# A nanobody against a thioredoxin surface

How does a binder cover exposed greasy side chains while satisfying the backbone groups and charges between them? This site on a Chloroflexota thioredoxin poses that problem, with a tryptophan and a methionine on loops beside a charged helix.

Target sequence: MSEVNYVTKDKFKEDVLEAGTPILIDFTADWCGPCKMMAPVLAELAKEWEGKIKILKLDVDENKEIAARYGVMSIPTLMLFVNGEVAERLTGYKPKKKLIKKFREYIN

Starting nanobody: QVQLQESGGGLVQAGGSLRLSCAASGNTSSIYSMGWYRQAPGKEREFVAAILSPRFTLYADSVKGRFTISRDNAKNTVYLQMNSLKPEDTAVYYCASGPDDYWGQGTQVTVSS

Folding the sequences together gives this model.
């Protein structure tokens, strides 16, 4: 399966805010059961959305400053960054079909 | 469906303390996390604090060290203890719950100098 890479606070500006393509951030943690359930769905989508939306993970335990800056109140939380701004926000586990429907306009 | 009810707001002098409460009712078995946002006049709503698990809390930099979030799972209630209040803390404080983004109606906190 395609791997979804982690981003850290040290690379957040370069890899997310200054990215030329939409970046979907999965705010997650090792202790989060629903996050683990969603991980394979995101790995599939990362492959299907290659060149359209890049998917990255952010560990909230290791990057509390970023999680707080963007108001992450629960995990998993997905945030789509477009041109450095949050364009979409979705909380909780969602099946693949719902994720495709939510982000459809950004992959065409 | 979940309902959130905030309480504990009011008028306080700078340096003072308030404790906000947020009680959840309805289908509360689906709530994993609870937290607080605030919105001052003319400003965007901003994150204040969240409790995502018993051992994991988050705080905005502006309130860290002064505010403490806690949760009573038996009562489905979250608390925000606000100490050393400043006029800049004046805002409507909103309670929110995850993962389904339920929000309360807000409680006014006014900190006078």
């Amino acid at each position: 399966m395609s791997e979804v890479n982690y981003v850290t606070k040290d690379k957040f500006k370069e890899d997310v805010l200054e990215a030329g393509t939409p970046i979907l951030i999965d705010f997650t943690a090792d202790w989060c059961g629903p996050c683990k359930m969603m991980a394979p769905v995101l790995a599939e989508l990362a492959k299907e959305w290659e060149g359209k939306i890049k998917i990255l993970k952010l560990d909230v335990d290791e990057n509390k400053e970023i999680a707080a800056r963007y108001g992450v109140m629960s995990i998993p939380t997905l945030m789509l960054f477009v041109n450095g701004e949050v364009a979409e926000r979705l909380t909780g586990y969602k099946p693949k079909k719902k994720l495709i429907k939510k982000f459809r306009e950004y992959i065409n | 469906q979940v309902q959130l009810q905030e309480s504990g707001g009011g008028l306080v002098q700078a340096g003072g303390s308030l404790r906000l409460s947020c009680a959840a009712s309805g289908n509360t078995s689906s709530i994993y996390s609870m937290g607080w946002y605030r919105q001052a006049p003319g400003k965007e709503r901003e994150f204040v604090a969240a409790i995502l698990s018993p051992r994991f809390t988050l705080y905005a930099d502006s309130v860290k060290g002064r505010f403490t979030i806690s949760r009573d799972n038996a009562k489905n209630t979250v608390y925000l203890q606000m100490n050393s209040l400043k006029p800049e803390d004046t805002a409507v404080y909103y309670c929110a719950s995850g993962p389904d983004d339920y929000w309360g109606q807000g409680t006014q906190v006014t900190v006078s100098s």

Nothing here is measured: the structures are predicted, and each effect comes from comparing computed interfaces. Residues are numbered sequentially along each chain, without an antibody numbering scheme. Every mutation is in the nanobody, and each mutant is compared with the working design, the best so far.

## The CDR3 and CDR2 loops

Problem: Ala96 in CDR3 rests against the target's Met73. Does changing alanine 96 to glycine strengthen predicted binding?

Solution: No, it stays about the same, and alanine is kept. Glycine only grazes Met73, but the binder's Trp103 now meets that side chain, perhaps compensating.

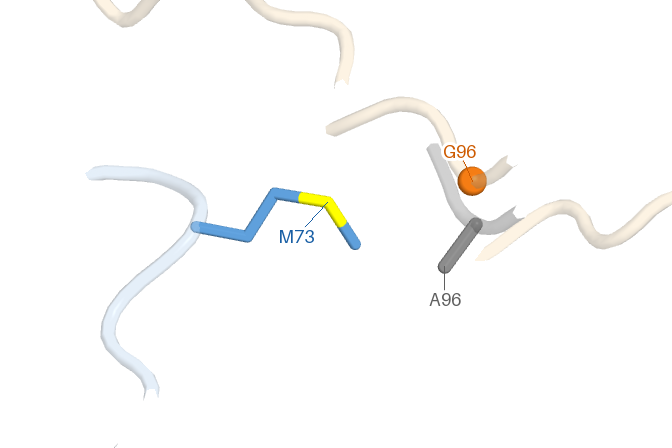
Alanine 96 to glycine beside Met73, with the old side chain gray, the new one orange and target residues blue. Each close-up shows one of several predicted models, with close polar atoms joined by dashes; the description keeps to bonds found in a majority of the models.

Problem: Leu52 touches the target's Met73, Ser74 and Ile75; Phe56 touches its Trp31, Val60, Asp61 and Lys64; Asp101 has no steady partner. Is a mutant combining leucine 52 to aspartate, phenylalanine 56 to isoleucine and aspartate 101 to leucine predicted to be better, worse or the same?

Solution: Far worse, with no reliable placement on the target. Burying a charge at 52 could be costly, but the mutations cannot be judged separately.

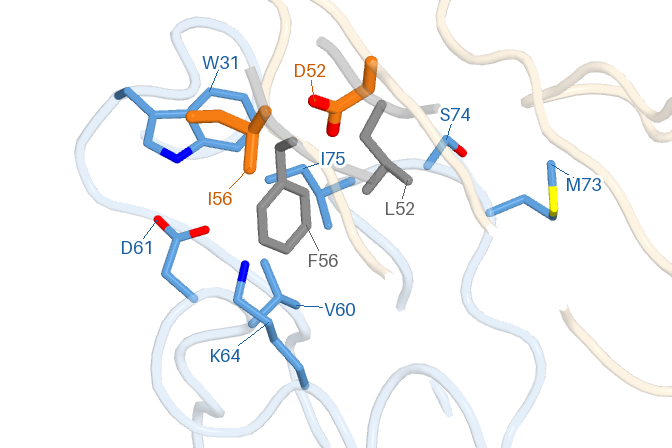
Leucine 52 to aspartate and phenylalanine 56 to isoleucine near the target's Trp31, Asp61 and Met73.

Problem: The backbone of Pro99 hydrogen-bonds to the target's Thr91. Is the modelled interaction likely to be reinforced by proline 99 to isoleucine?

Solution: No, it is likely to be severely undermined, and no convincing complex emerges. Proline's ring restricts the backbone and may hold CDR3 in a useful shape.

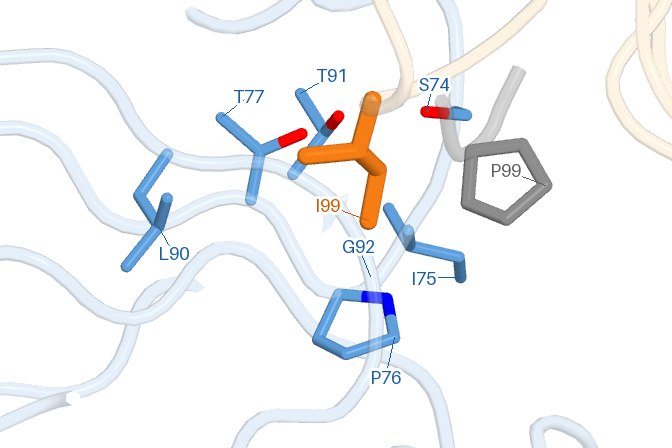
Proline 99 to isoleucine, overlaid on the earlier pose near the target's Ser74, Thr91 and Gly92.

## Around the target's Trp31 and Met73

Problem: Phe56 lies against the target's Trp31, Val60, Asp61 and Lys64. True or false: phenylalanine 56 to threonine changes predicted binding very little.

Solution: False; it improves greatly, and this mutant becomes the working design. Threonine still touches Trp31 and hydrogen-bonds to Asp61, while the binder's Leu52 also reaches Trp31. A small hydroxyl-bearing side chain probably suits the carboxylate better than an aromatic ring does.

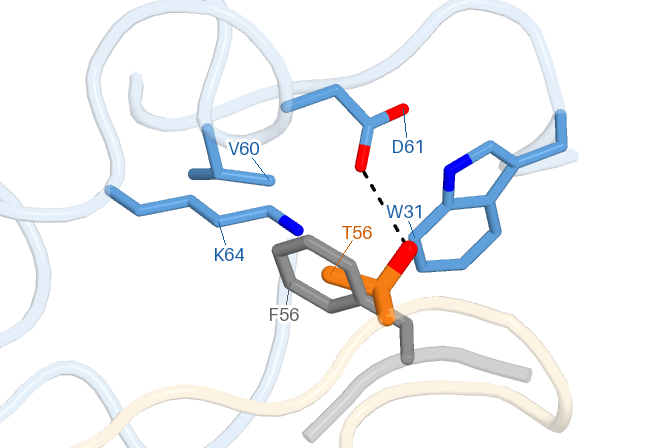
Phenylalanine 56 to threonine among the target's Trp31, Val60, Asp61 and Lys64.

Problem: Ser33 in CDR1 touches the target's Met73 and Ser74 and hydrogen-bonds to the Met73 backbone. Is serine 33 to leucine likely to harm binding?

Solution: Yes, the predicted harm is large, and the binder finds no dependable position. Leucine probably crowds a polar spot, and its side chain cannot hydrogen-bond.

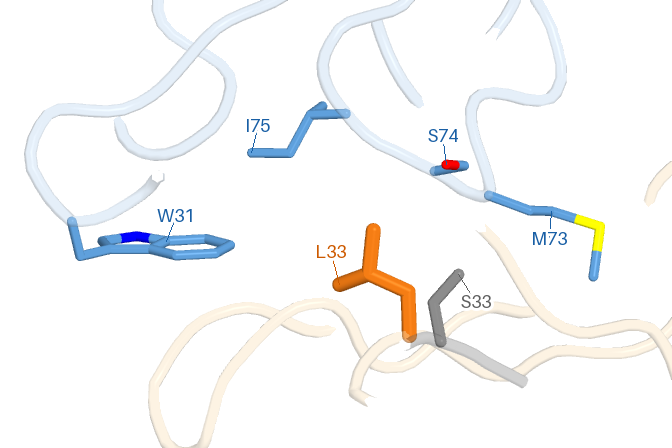
Serine 33 to leucine beside the target's Met73, Ser74 and Ile75.

Problem: Leu58 leans on Lys64 and Ala67 in the target's helix. Might the leucine 58 to phenylalanine mutant be expected to bind more poorly?

Solution: Yes, much poorer binding is expected, with no trustworthy docking. The rigid ring may fit badly against the helix.

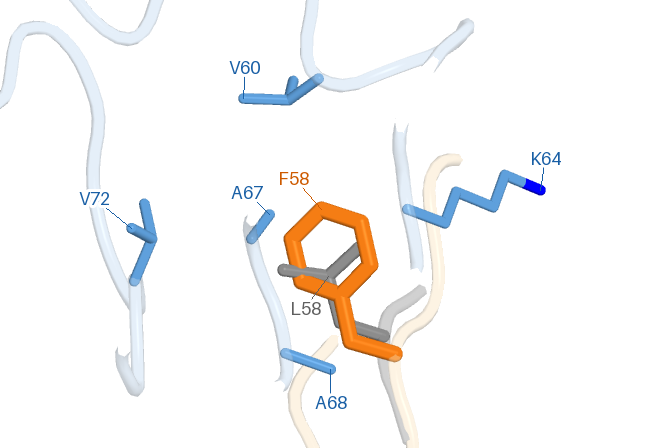
Leucine 58 to phenylalanine near the target's Lys64, Ala67 and Val72.

Problem: Ser33 bonds to the target's Met73 backbone, Gly35 grazes Met73, and Arg55 brushes the target's Trp31. Do serine 33 to isoleucine, glycine 35 to tyrosine and arginine 55 to lysine together strengthen predicted binding?

Solution: No, it gets much weaker, and the placement is uncertain. Isoleucine may repeat leucine's problem at 33, though either companion mutation could contribute.

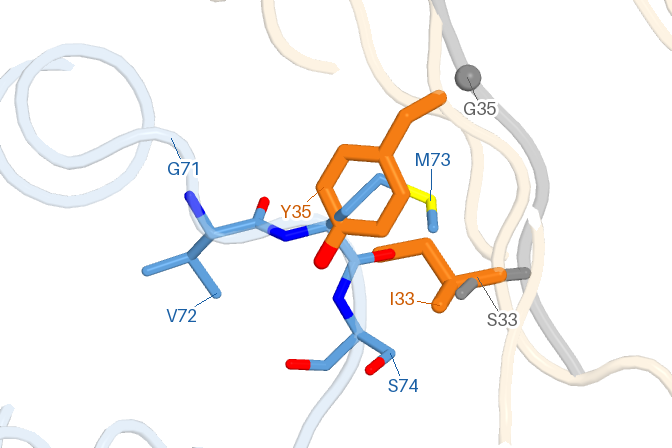
Serine 33 to isoleucine and glycine 35 to tyrosine, overlaid on the earlier pose near the target's Met73 and Ser74.

Problem: Leu52 now spans the target's Trp31 and Met73. Is the leucine 52 to lysine mutant predicted to be better, worse or the same?

Solution: Far worse, with no settled binding arrangement. A charge is probably unwelcome between these hydrophobic side chains.

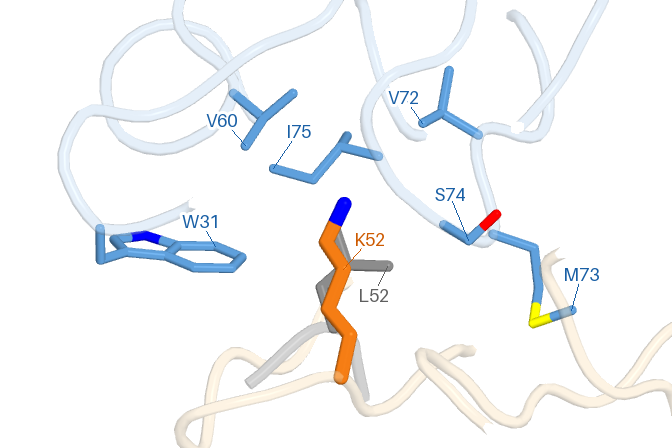
Leucine 52 to lysine, overlaid on the earlier pose by the target's Trp31 and Met73.

Problem: With Leu52 in that same setting, is the modelled interaction likely to be reinforced by leucine 52 to glycine?

Solution: No, it is likely to be badly undermined, and again no credible complex forms. Glycine adds no charge, so leucine's nonpolar bulk itself seems to matter.

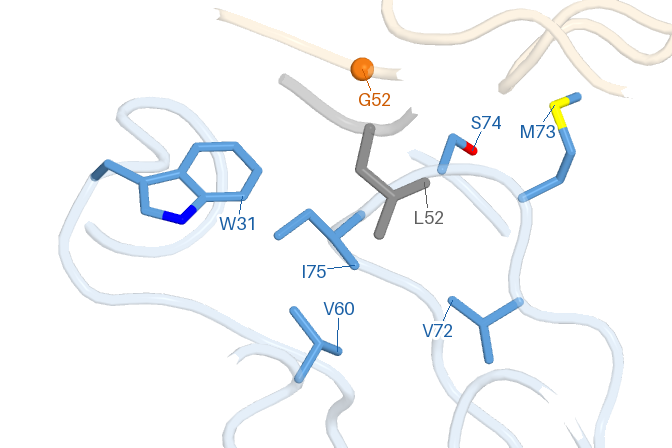
Leucine 52 to glycine, overlaid on the earlier pose by the target's Trp31, Met73 and Ile75.

Problem: Ala50 touches the target's Met73, Leu52 its Trp31 and Met73, and Thr56 its Trp31 and Asp61. True or false: combining alanine 50 to tyrosine, leucine 52 to isoleucine and threonine 56 to tryptophan changes predicted binding very little.

Solution: False; it deteriorates sharply, leaving no reliable pose. The large rings may overcrowd the interface, but no single mutation can be blamed.

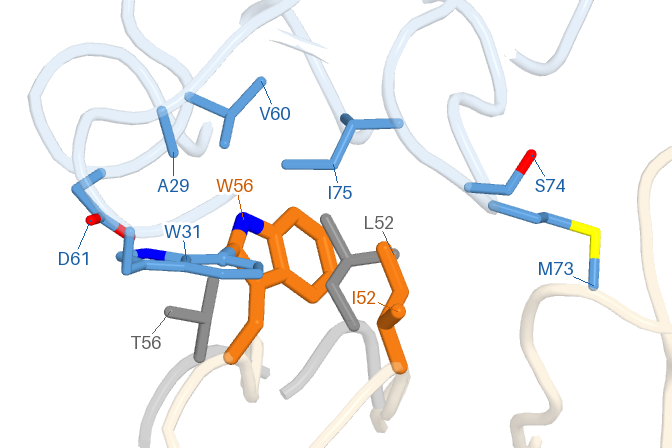
Threonine 56 to tryptophan and leucine 52 to isoleucine near the target's Trp31, Asp61 and Met73.

## CDR1 and the helix face

Problem: Ser33 sits against the target's Met73 and Ser74, bonding to the Met73 backbone. Is serine 33 to aspartate likely to harm binding?

Solution: No, it is predicted to be neutral, and serine stays. Aspartate trades that bond for hydrogen bonds to the target's Ser74 and Ile75 backbone, while the binder's Pro54 replaces Ser53 against Trp31. Position 33 apparently accepts compact polar side chains.

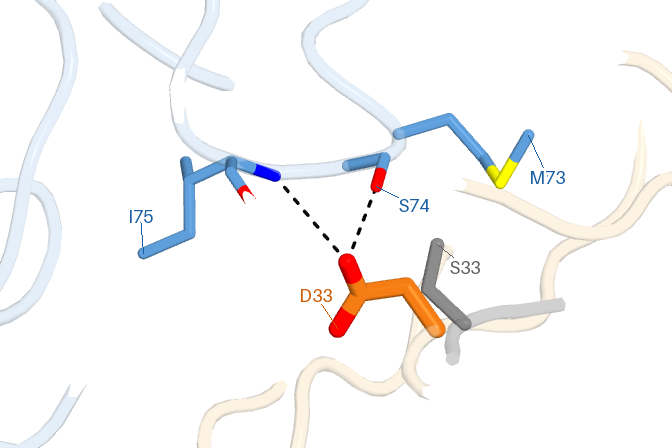
Serine 33 to aspartate with the target's Met73, Ser74 and Ile75.

Problem: Tyr32 has no steady partner, Ala50 touches the target's Met73, and Leu58 meets its Lys64 and Ala67. Might tyrosine 32 to methionine, alanine 50 to leucine and leucine 58 to tryptophan together be expected to give poorer binding?

Solution: Yes, far poorer binding is expected, and the docking is unresolved. Added bulk at 50 or 58 is a plausible but unseparated cause.

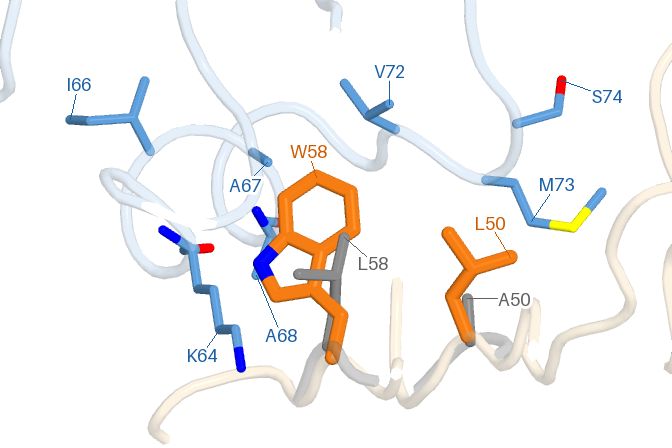
Leucine 58 to tryptophan and alanine 50 to leucine, overlaid on the earlier pose near the target's Lys64, Ala67 and Met73.

Problem: Tyr32 makes no lasting contact with the target. Does tyrosine 32 to asparagine strengthen predicted binding?

Solution: Yes, it does, and the mutation joins the working design. Asparagine has no steady partner either, so the contacts do not explain the gain.

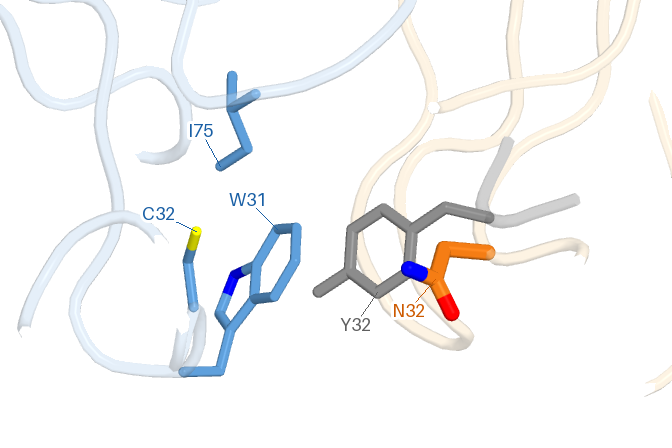
Tyrosine 32 to asparagine with the target's Trp31, Cys32 and Ile75.

Problem: Leu58 still rests on the target's Lys64 and Ala67. Is the leucine 58 to isoleucine mutant predicted to be better, worse or the same?

Solution: Worse. Isoleucine keeps both partners, and the binder's Ala96 gains contact with the target's Met73, so the contacts leave the loss unexplained. Branching nearer the backbone may fit less comfortably.

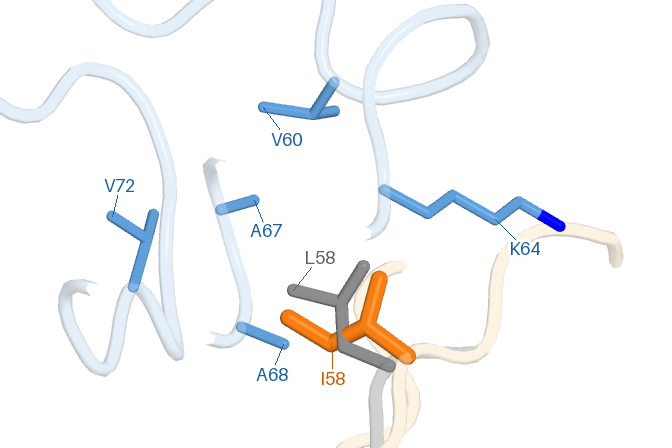
Leucine 58 to isoleucine by the target's Lys64, Ala67 and Val72.

## From the helix to the target's Thr91

Problem: Thr57 brushes the target's Lys64, Ala96 now only grazes its Met73, and Asp101 has no steady partner. Is the modelled interaction likely to be reinforced by threonine 57 to methionine, alanine 96 to glycine and aspartate 101 to leucine?

Solution: Yes, it is likely reinforced, and all three enter the working design. Met57 and Gly96 make only glancing contact, but Leu101 settles against the target's Thr91. The binder's Ser33, Leu58 and Trp103 gain a hydrogen bond to Ser74, contact with Val72 and contact with Met73, respectively. Broader nonpolar coverage may help, though no mutation earns sole credit, and Gly96 alone was neutral earlier.

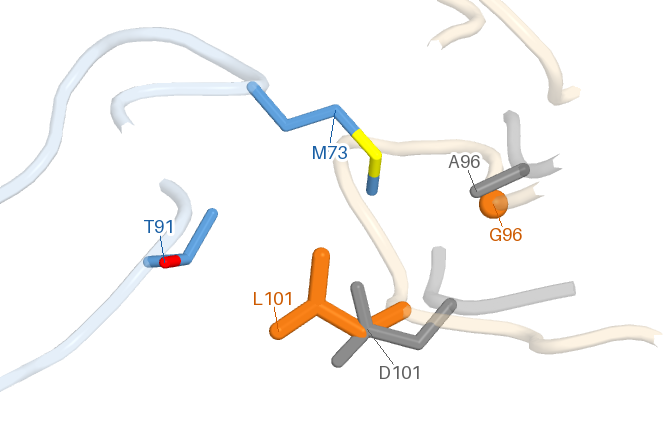
Aspartate 101 to leucine and alanine 96 to glycine with the target's Thr91 and Met73.

Problem: Gly35 skims the target's Met73, Tyr59 skims its Ala68, and Leu101 rests on its Thr91. True or false: combining glycine 35 to serine, tyrosine 59 to phenylalanine and leucine 101 to tyrosine changes predicted binding very little.

Solution: False; it deteriorates greatly, with no believable placement. Crowding at 35 or 101 is possible, but the cause is not isolated.

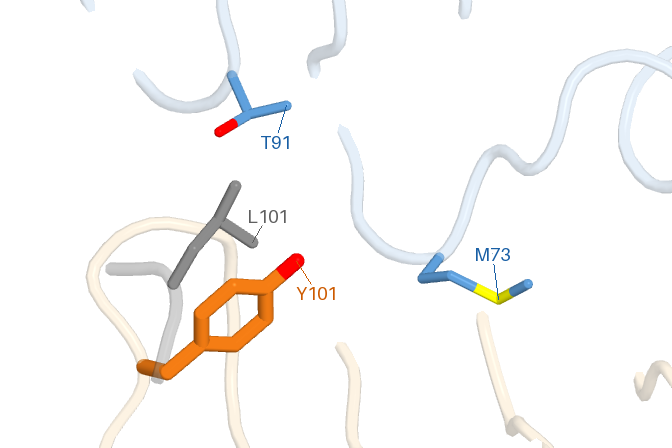
Leucine 101 to tyrosine near the target's Thr91 and Met73.

Problem: Leu58 now touches the target's Lys64, Ala67 and Val72. In this setting, is leucine 58 to phenylalanine likely to harm binding?

Solution: Yes, the predicted harm is large. The ring also reaches the target's Val60 and Ala68, and Leu52 picks up its Ser74 and Ile75. However, Ser33 loses its bond to Ser74 and Leu101 leaves Thr91. The ring may gain local contact by shifting the whole binder.

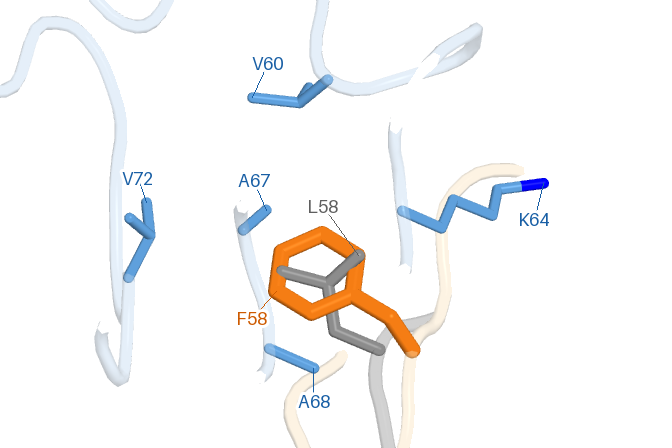
Leucine 58 to phenylalanine among the target's Val60, Lys64, Ala67, Ala68 and Val72.

Problem: Pro99 now only skims the target's Ser74, Thr91 and Gly92. Might the proline 99 to isoleucine mutant be expected to bind more poorly?

Solution: Yes, poorer binding is expected. Isoleucine finds no steady partner. Although the binder's Phe47 gains the target's Met73, Ser33 loses its bond to Ser74, Tyr37 its bond to the Gly71 backbone, and Leu101 its contact with Thr91. This again suggests that proline shapes the loop.

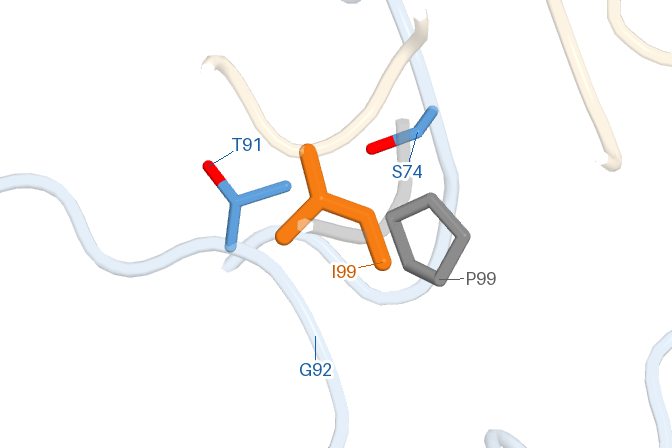
Proline 99 to isoleucine near the target's Ser74, Thr91 and Gly92.

Problem: Met34 grazes the target's Met73, Thr56 bonds to its Asp61, and Leu58 touches its Lys64, Ala67 and Val72. Do methionine 34 to aspartate, threonine 56 to aspartate and leucine 58 to tyrosine together strengthen predicted binding?

Solution: No, it gets far weaker, and no dependable complex appears. Repulsion from Asp61, a ring at 58 or a charge at the usually buried position 34 could each contribute.

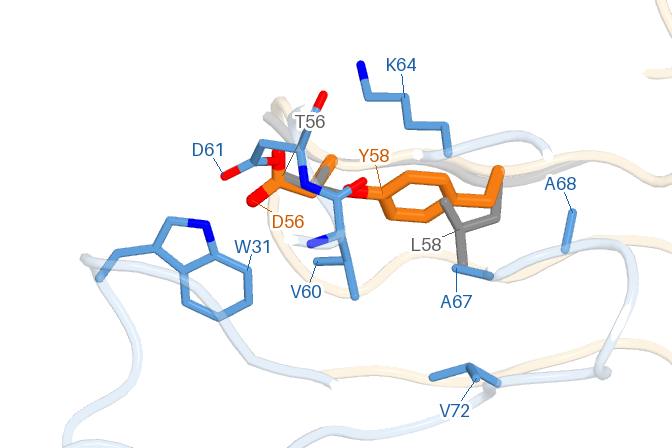
Leucine 58 to tyrosine and threonine 56 to aspartate, overlaid on the earlier pose near the target's Asp61, Lys64 and Ala67.

## The whole interface

The best design carries Asn32, Thr56, Met57, Gly96 and Leu101. It is predicted to bind far better than the start, with a confidently modelled interface.

Final nanobody: QVQLQESGGGLVQAGGSLRLSCAASGNTSSINSMGWYRQAPGKEREFVAAILSPRTMLYADSVKGRFTISRDNAKNTVYLQMNSLKPEDTAVYYCGSGPDLYWGQGTQVTVSS

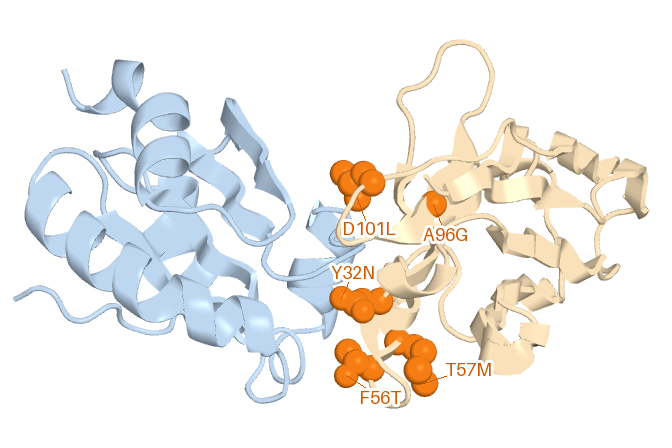
The final complex, with the target pale blue, the binder pale orange and side chains that differ from the start as orange spheres.

The predictions favor surrounding the target's Met73 with the binder's Tyr37, Ala50, Leu52 and Trp103, with Leu52 also reaching the target's Trp31. They favor a compact polar residue at binder position 33, threonine at 56 facing the target's Asp61, leucine at 58 against the helix, and proline at 99. Asn32 helps for unclear reasons, while Leu101 against the target's Thr91 is supported only in combination.

Framework residues complete the modelled interface: Tyr37 bonds to the target's Gly71 backbone, Phe47 covers its Ala68 and Gly71, and the binder's Lys64 forms a salt bridge with the target's Glu65.

The predictions argue against greasy bulk at 33, charge or a missing side chain at 52, rings at 56 and 58, and isoleucine at 58 or 99. Here they favor a close fit with satisfied polar groups over larger side chains.